Design review: a nanobody against a DUF1330 domain-containing protein

The target is a DUF1330 domain-containing protein from Streptomyces palmae, and the binder is a nanobody. The site poses a mixed chemical problem. Target residues P56, V59, A60 and F94 offer a greasy surface, but charged E51, R57 and R80 sit close by, and strand and loop backbone lies exposed beside them. A binder has to cover the nonpolar part without leaving the polar part unanswered. Every structure and every outcome in this document is computed: the rankings rest on predicted interface scores, not on measured affinities.

Target sequence: MADLPPGAHPRRDRGLRPPGPLRDHPPHHHAPDRRREDLTVMSAYVIAEAELTGDPRVVADYSAKLVSTIEPHGGRYLVRGAPWQVLEGESKAFTGVIEFPTPQAARRWYESPAYQEILPLRARNTRGTIMIFEGVSAP

Starting nanobody sequence: EVKLVESGGGLVQPGGSLRLSCAASGSILRLNYMGWYRQTPGKQRDLVADIKSNGNTKYGDSVKGRFTISRDNTKNTVYLQMNSLKPEDTAVYYCYGLNSELELYWGQGTQVTVSS

Residues are numbered sequentially along each chain, not by an antibody scheme. The starting design is the first incumbent. Each mutant is built on the incumbent of the moment and replaces it only if it ranks higher.

1. The first mutant carries one swap in CDR3, L98M. In the incumbent, L98 packs against target residue F94. The mutant ranks lower, by a plain margin, so the starting design remains the incumbent. M98 now rests on P56 and V59 and no longer packs on F94. Methionine is longer and more flexible than leucine, and the likely cost is that lost contact with the aromatic ring.

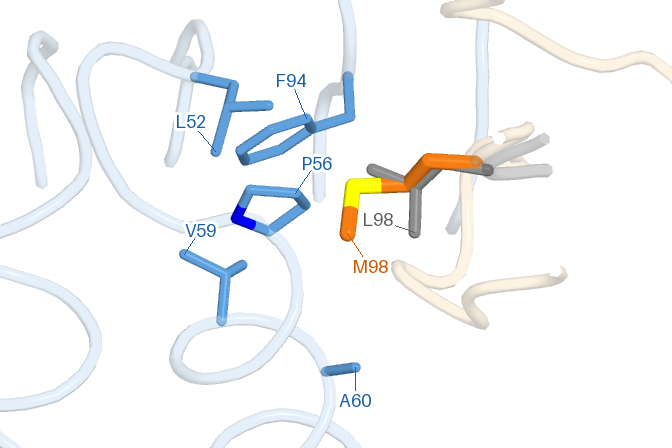
Close-up of L98M with target residues L52, P56, V59, A60 and F94; the old side chain is gray, the new one orange and the target blue. Here and below, any dashes link polar atoms that lie close in one sampled model; the discussion ignores those that don't recur across predictions.

2. This mutant combines I28V in CDR1 with L102N and L104I in CDR3. I28 has no lasting contact with the target. L102 packs on V59, S63 and F94, while L104 packs on P56, R57 and A60. The calculation strongly disfavors the combination, and the incumbent stays. The model gives no dependable placement for the mutant, so its contacts cannot be read. Putting polar asparagine among nonpolar neighbors may contribute, but the three swaps cannot be separated.

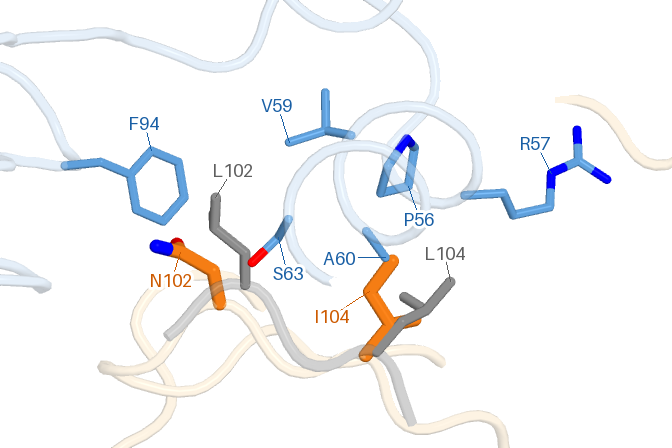
Close-up of L102N and L104I, laid onto the earlier design's pose, near P56, R57, V59, A60, S63 and F94.

3. Y33F is a single swap in CDR1. Y33 hydrogen-bonds through its side chain to E51 and to the backbone of L52, and it packs on L52, A93 and F94. Removing its hydroxyl is expected to hurt, clearly though not drastically, and the mutant is set aside. F33 still packs on L52 and A93, but both hydrogen bonds and the F94 contact are gone. Phenylalanine keeps the aromatic ring but cannot make those bonds, which probably explains the drop.

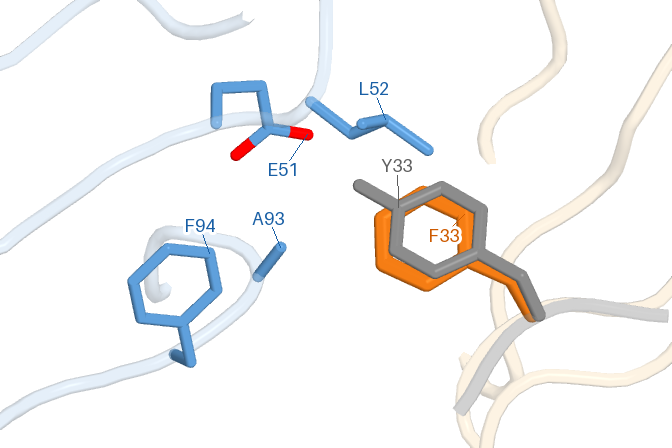
Close-up of Y33F with target residues E51, L52, A93 and F94.

4. N32Q lengthens a polar side chain in CDR1. N32 hydrogen-bonds to the backbone of A93 and packs on F94. The swap is predicted to be beneficial, by a plain margin, and the mutant becomes the incumbent. Q32 packs on A82, A93 and F94, although its own hydrogen bond to A93 is not seen in this model. Elsewhere, K52 gains a hydrogen bond to the backbone of S91. The extra length of glutamine probably helps it cover more of the target.

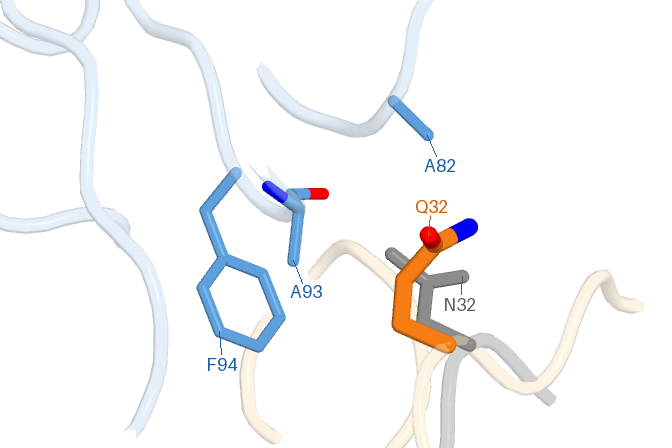
Close-up of N32Q with target residues A82, A93 and F94.

5. L104W puts a large aromatic residue in CDR3. In the new incumbent, L104 packs on P56 and R57. This mutant ranks far lower, and the incumbent is unchanged. The model no longer settles on a trustworthy arrangement of the two proteins, so no new contacts can be described. Tryptophan is much bulkier than leucine, and a poor fit in the space beside P56 and R57 is a reasonable guess.

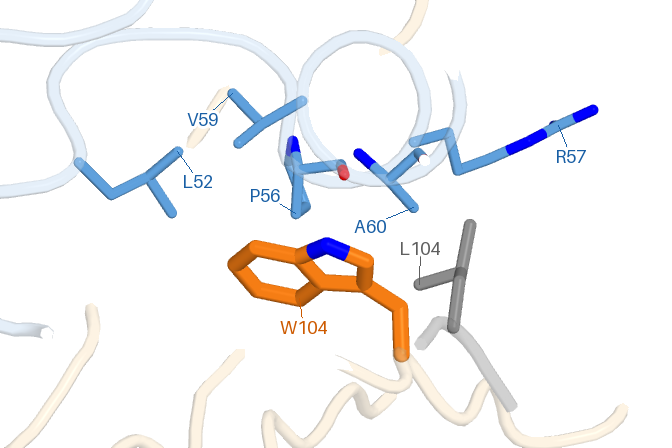
Close-up of L104W with target residues L52, P56, R57, V59 and A60.

6. L98I returns to the CDR3 position that packs on F94. Isoleucine has the same number of carbons as leucine but branches closer to the backbone. The swap is predicted to diminish binding, again plainly rather than drastically, and is not carried forward. I98 makes only glancing contact with P56 and F94. Since polarity hardly changes, the different shape of the side chain is the likelier cause.

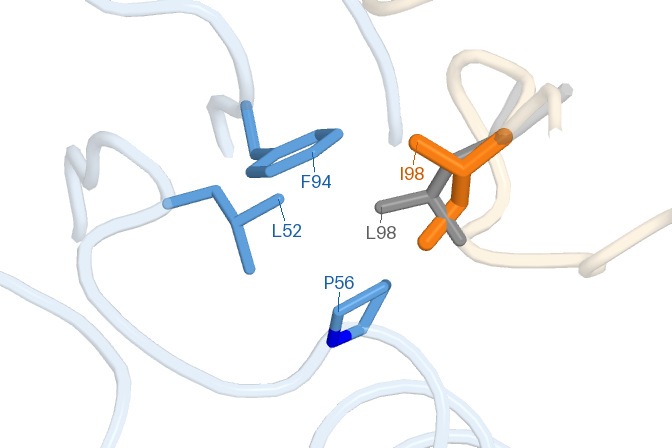
Close-up of L98I with target residues L52, P56 and F94.

7. L104P tests a small, rigid residue where L104 packs on P56 and R57. The result is predicted to be strongly deleterious, and the swap is not kept. No reliable pose emerges, so the lost contacts cannot be traced one by one. Proline restricts the backbone and has less side chain to offer than leucine; either property could disturb this part of CDR3.

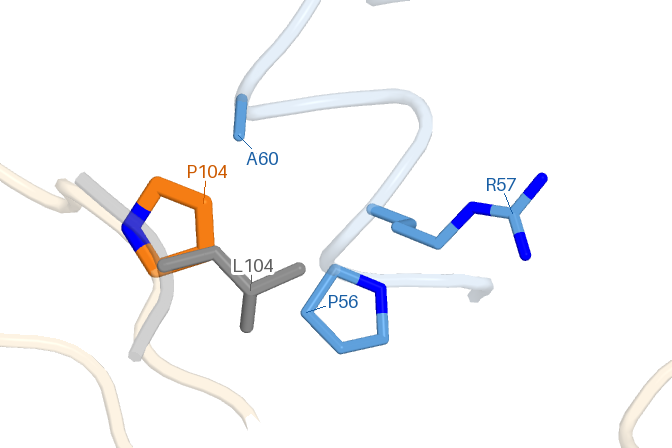
Close-up of L104P with target residues P56, R57 and A60.

8. Q32L replaces the glutamine now at position 32, which packs on A82, A93 and F94, with a nonpolar residue of similar size. The calculation disfavors it by a plain margin, so Q32 stays. L32 keeps A82 and F94 but loses A93. K52 also loses its packing on A93 and its hydrogen bond to the backbone of S91. A polar side chain seems to suit this spot better, since leucine cannot hydrogen-bond to the exposed backbone nearby.

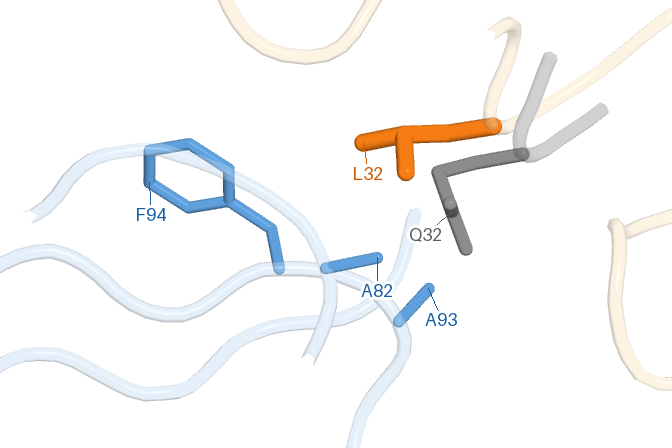
Close-up of Q32L with target residues A82, A93 and F94.

9. Three neighboring CDR3 swaps come together here: L98R, N99S and S100N. L98 packs on F94, N99 just grazes the same residue, and S100 packs on G81 and A82. As a set they are expected to hurt badly, and the incumbent holds. The modelled complex is too uncertain to show what the new residues touch. A positive charge at the greasy 98 position is a plausible problem, but this mutant does not isolate it from the other two swaps.

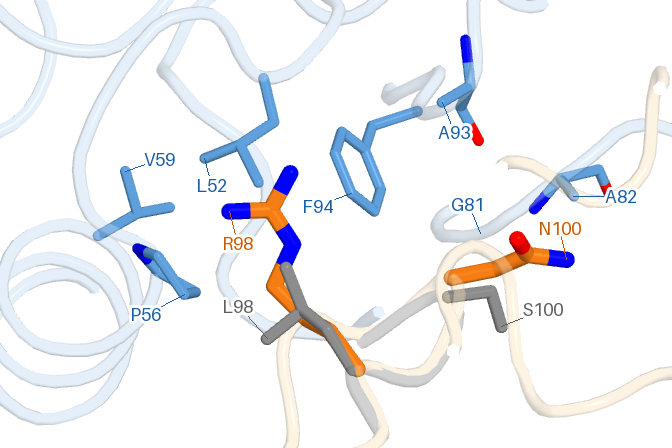
Close-up of L98R and S100N, laid onto the earlier design's pose, near L52, P56, V59, G81, A82, A93 and F94.

10. E101I exchanges an acidic CDR3 residue for a nonpolar one. E101 packs on R80, and its backbone hydrogen-bonds to S63. The mutant ranks higher, by a plain margin, and becomes the incumbent. I101 keeps both interactions: the backbone bond to S63 and the packing on R80. The listed contacts therefore do not explain the gain, and giving up a negative charge beside a positive arginine would not obviously predict it.

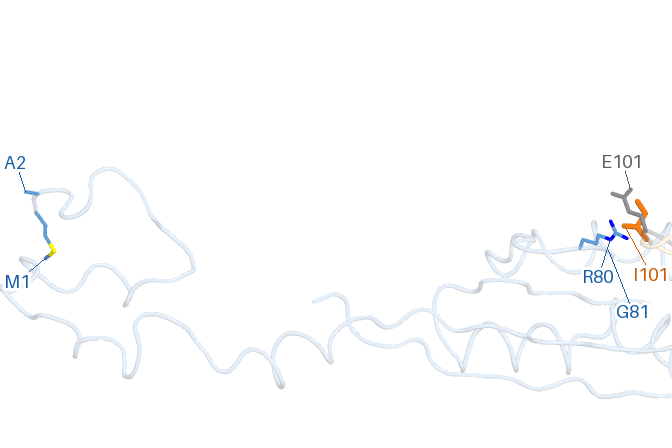
Close-up of E101I with target residues M1, A2, R80 and G81.

11. K58N in CDR2 is joined by L98Y and L102F in CDR3. K58 hydrogen-bonds to the backbone of T53; L98 packs on L52, P56 and F94; L102 packs on S63 and F94. Together the swaps are predicted to be sharply deleterious, and none is carried forward. The mutant has no well-defined placement on the target. Two larger aromatic side chains may crowd the nonpolar patch, though the shorter residue at 58 could also matter.

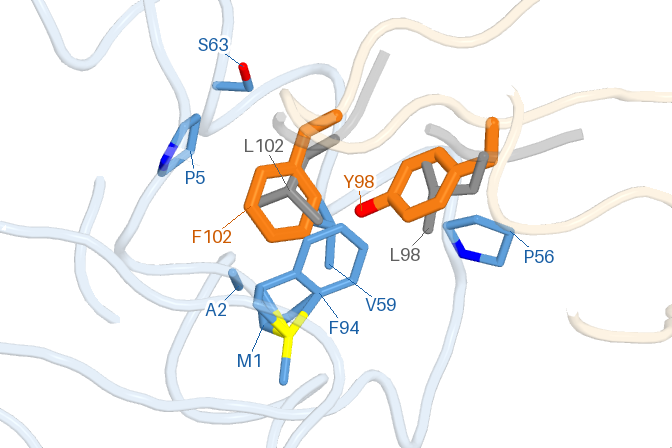
Close-up of L98Y and L102F with target residues M1, A2, P5, P56, V59, S63 and F94.

12. L104S swaps a greasy CDR3 side chain for a small polar one. L104 now packs on P56, R57 and A60. The predicted loss is large, and the incumbent stays. S104 only brushes A60, and the pose shifts. Y33 gains packing on P56, Y96 on R57 and L98 on A60, but Y33 loses its hydrogen bond to the L52 backbone and its packing on A93, and Q32 loses a hydrogen bond to the A93 backbone. Serine is probably too small and polar to fill leucine's place.

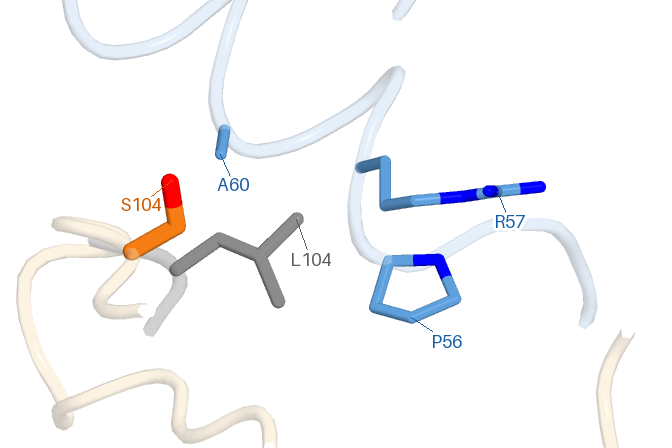
Close-up of L104S with target residues P56, R57 and A60.

13. N56R introduces a positive charge in CDR2, where N56 has no lasting contact with the target. The swap is predicted to be neutral: the mutant ranks about level with the incumbent and does not replace it. R56 forms salt bridges with E51 and E90, so the new contacts look attractive on paper. Perhaps they add little because E51 is already engaged by K52 and Y33.

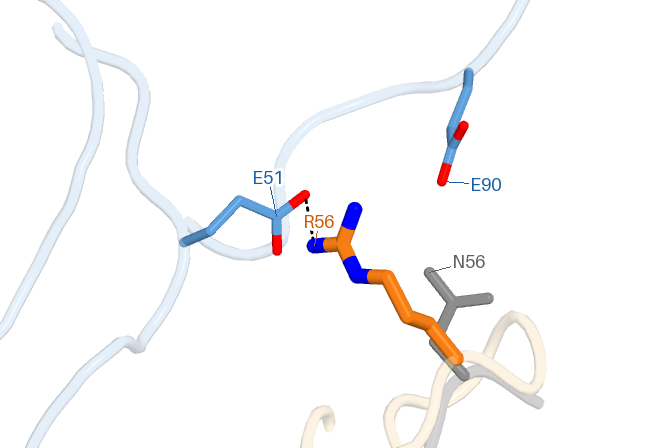
Close-up of N56R with target residues E51 and E90.

14. Y96K replaces an aromatic CDR3 residue with a long, positively charged one. Y96 packs on P56. The calculation places this mutant far below the incumbent, which remains in force. Its pose is too poorly defined for contacts to be assigned. Lysine lacks the aromatic ring that tyrosine offers to proline, and its charge may also sit badly near R57.

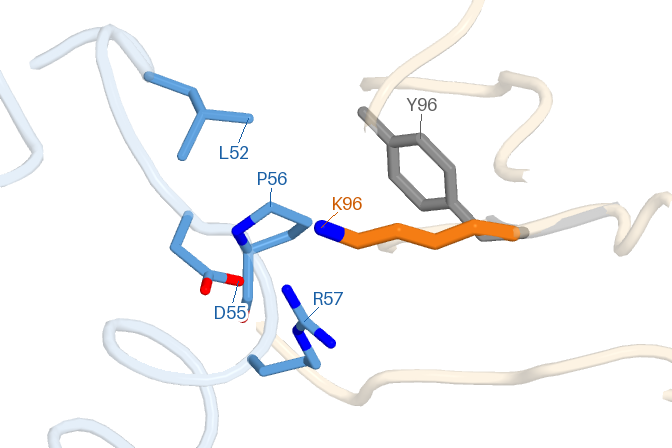
Close-up of Y96K, laid onto the earlier design's pose, near L52, D55, P56 and R57.

15. This mutant joins S53Y and K58R in CDR2 with L102M in CDR3. S53 has no lasting target contact, K58 hydrogen-bonds to the backbone of T53, and L102 packs on S63 and F94. The set is predicted to boost binding, by a plain margin, and all three swaps enter the incumbent. R58 bonds to the backbones of T53 and G54 and packs on L52; M102 adds V59 to its neighbors. Y53 still touches nothing consistently. Elsewhere, R30 gains A82 and Y37 gains R57, while L98 loses L52. Arginine's extra hydrogen-bonding capacity may help, but no single swap can claim the gain.

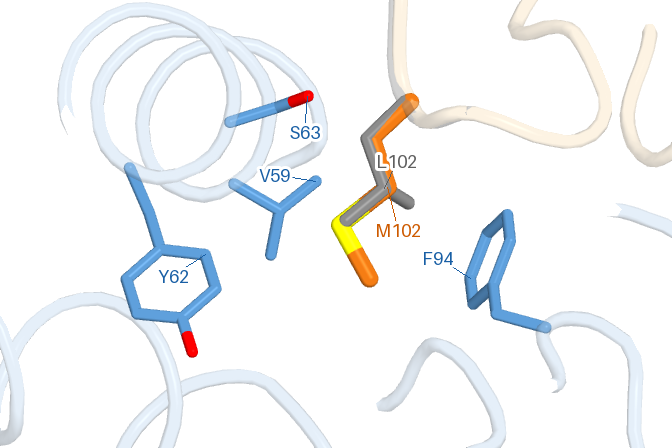
Close-up of L102M with target residues V59, Y62, S63 and F94.

16. L98D places a negative charge where L98 packs on P56 and F94. It is predicted to be heavily deleterious, and L98 is retained. D98 has only slight contact with F94. M102 picks up M1 and P56 but loses S63, and R30 loses A82. A short, charged side chain is a poor match for this nonpolar surface, which is the likely reason.

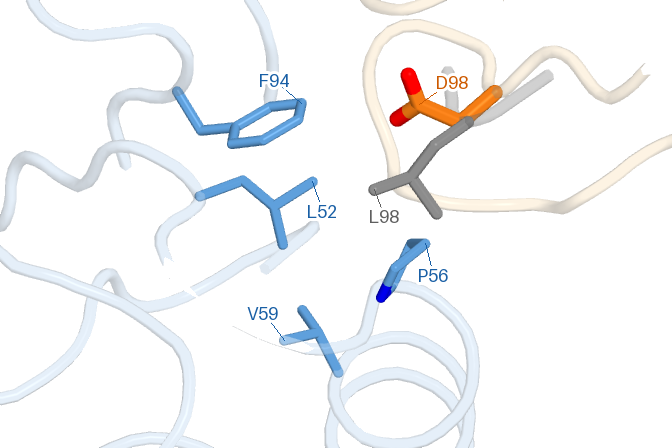
Close-up of L98D with target residues L52, P56, V59 and F94.

17. Y33M in CDR1 is combined with Y96W and S100P in CDR3. Y33 hydrogen-bonds to E51 and the L52 backbone and packs on L52, A93 and F94; Y96 packs on P56; S100 packs on G81 and A82. The trio ranks far lower and is not adopted. M33 keeps L52 and F94 but loses A93 and both hydrogen bonds, whereas W96 and P100 keep their predecessors' contacts. Y37 gains a hydrogen bond to D55, but R30's packing on A82, R45's backbone bond to R57 and K52's bond to the S91 backbone disappear. Methionine cannot replace tyrosine's hydrogen bonds, a likely part of the loss, though the swaps are not separated.

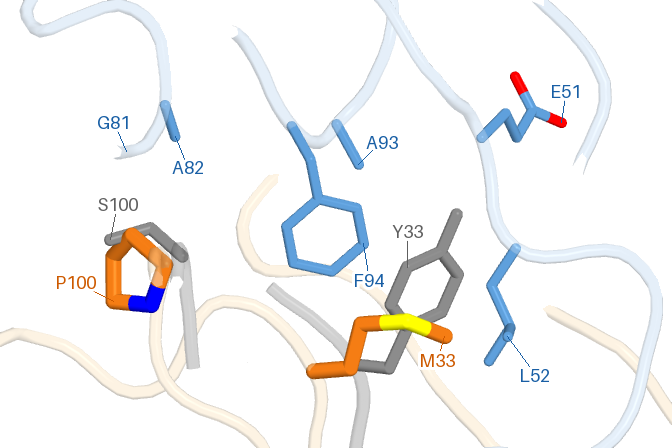
Close-up of Y33M and S100P with target residues E51, L52, G81, A82, A93 and F94.

The last incumbent is the overall best, and it ranks far higher than the starting design. It carries N32Q, S53Y, K58R, E101I and L102M.

Final nanobody sequence: EVKLVESGGGLVQPGGSLRLSCAASGSILRLQYMGWYRQTPGKQRDLVADIKYNGNTRYGDSVKGRFTISRDNTKNTVYLQMNSLKPEDTAVYYCYGLNSIMELYWGQGTQVTVSS

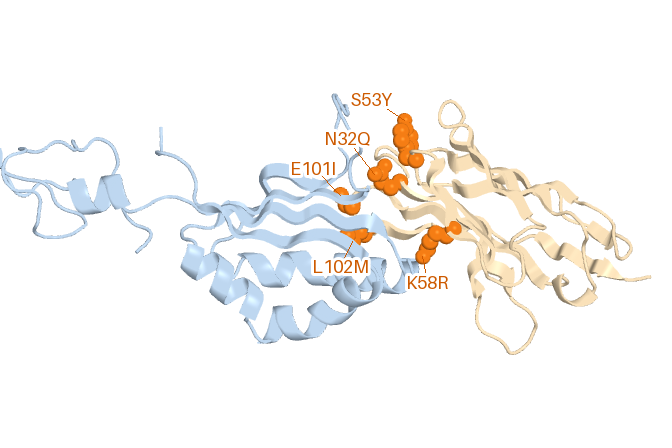
The whole final complex, with the target pale blue, the binder pale orange and the side chains that differ from the start shown as orange spheres.

What this target wants, according to the predictions, is a nonpolar CDR3 core framed by polar contacts. Position 98 favors leucine, set against P56 and F94: methionine and isoleucine each rank lower, and aspartate far lower. Arginine and tyrosine also appear there only in strongly disfavored combinations. Position 104 favors leucine against P56, R57 and A60; tryptophan, proline and serine each cost a great deal, while isoleucine was seen only alongside other swaps.

Position 33 favors an aromatic ring that also hydrogen-bonds. Tyrosine reaches E51 and the L52 backbone, and losing the hydroxyl alone is predicted to hurt. Position 32 favors a polar side chain with some reach, glutamine over both asparagine and leucine. Position 96 favors tyrosine over lysine against P56; tryptophan keeps that contact, but its own effect is unknown.

Some lessons are less certain. Isoleucine is favored over glutamate at 101, for reasons the contacts do not show. Arginine at 58 and methionine at 102 belong to a favored set, with their separate contributions unresolved. K52 keeps its salt bridge with E51 in the final model, but adding another positive charge at 56 brings no predicted gain.

The predictions favor avoiding negative charge at 98, and probably positive charge too; bulky, rigid or small polar replacements at 104; and any change at 33 that gives up its hydrogen bonds. A new contact is not enough by itself: it has to come without disturbing the CDR3 core or the polar contacts around it.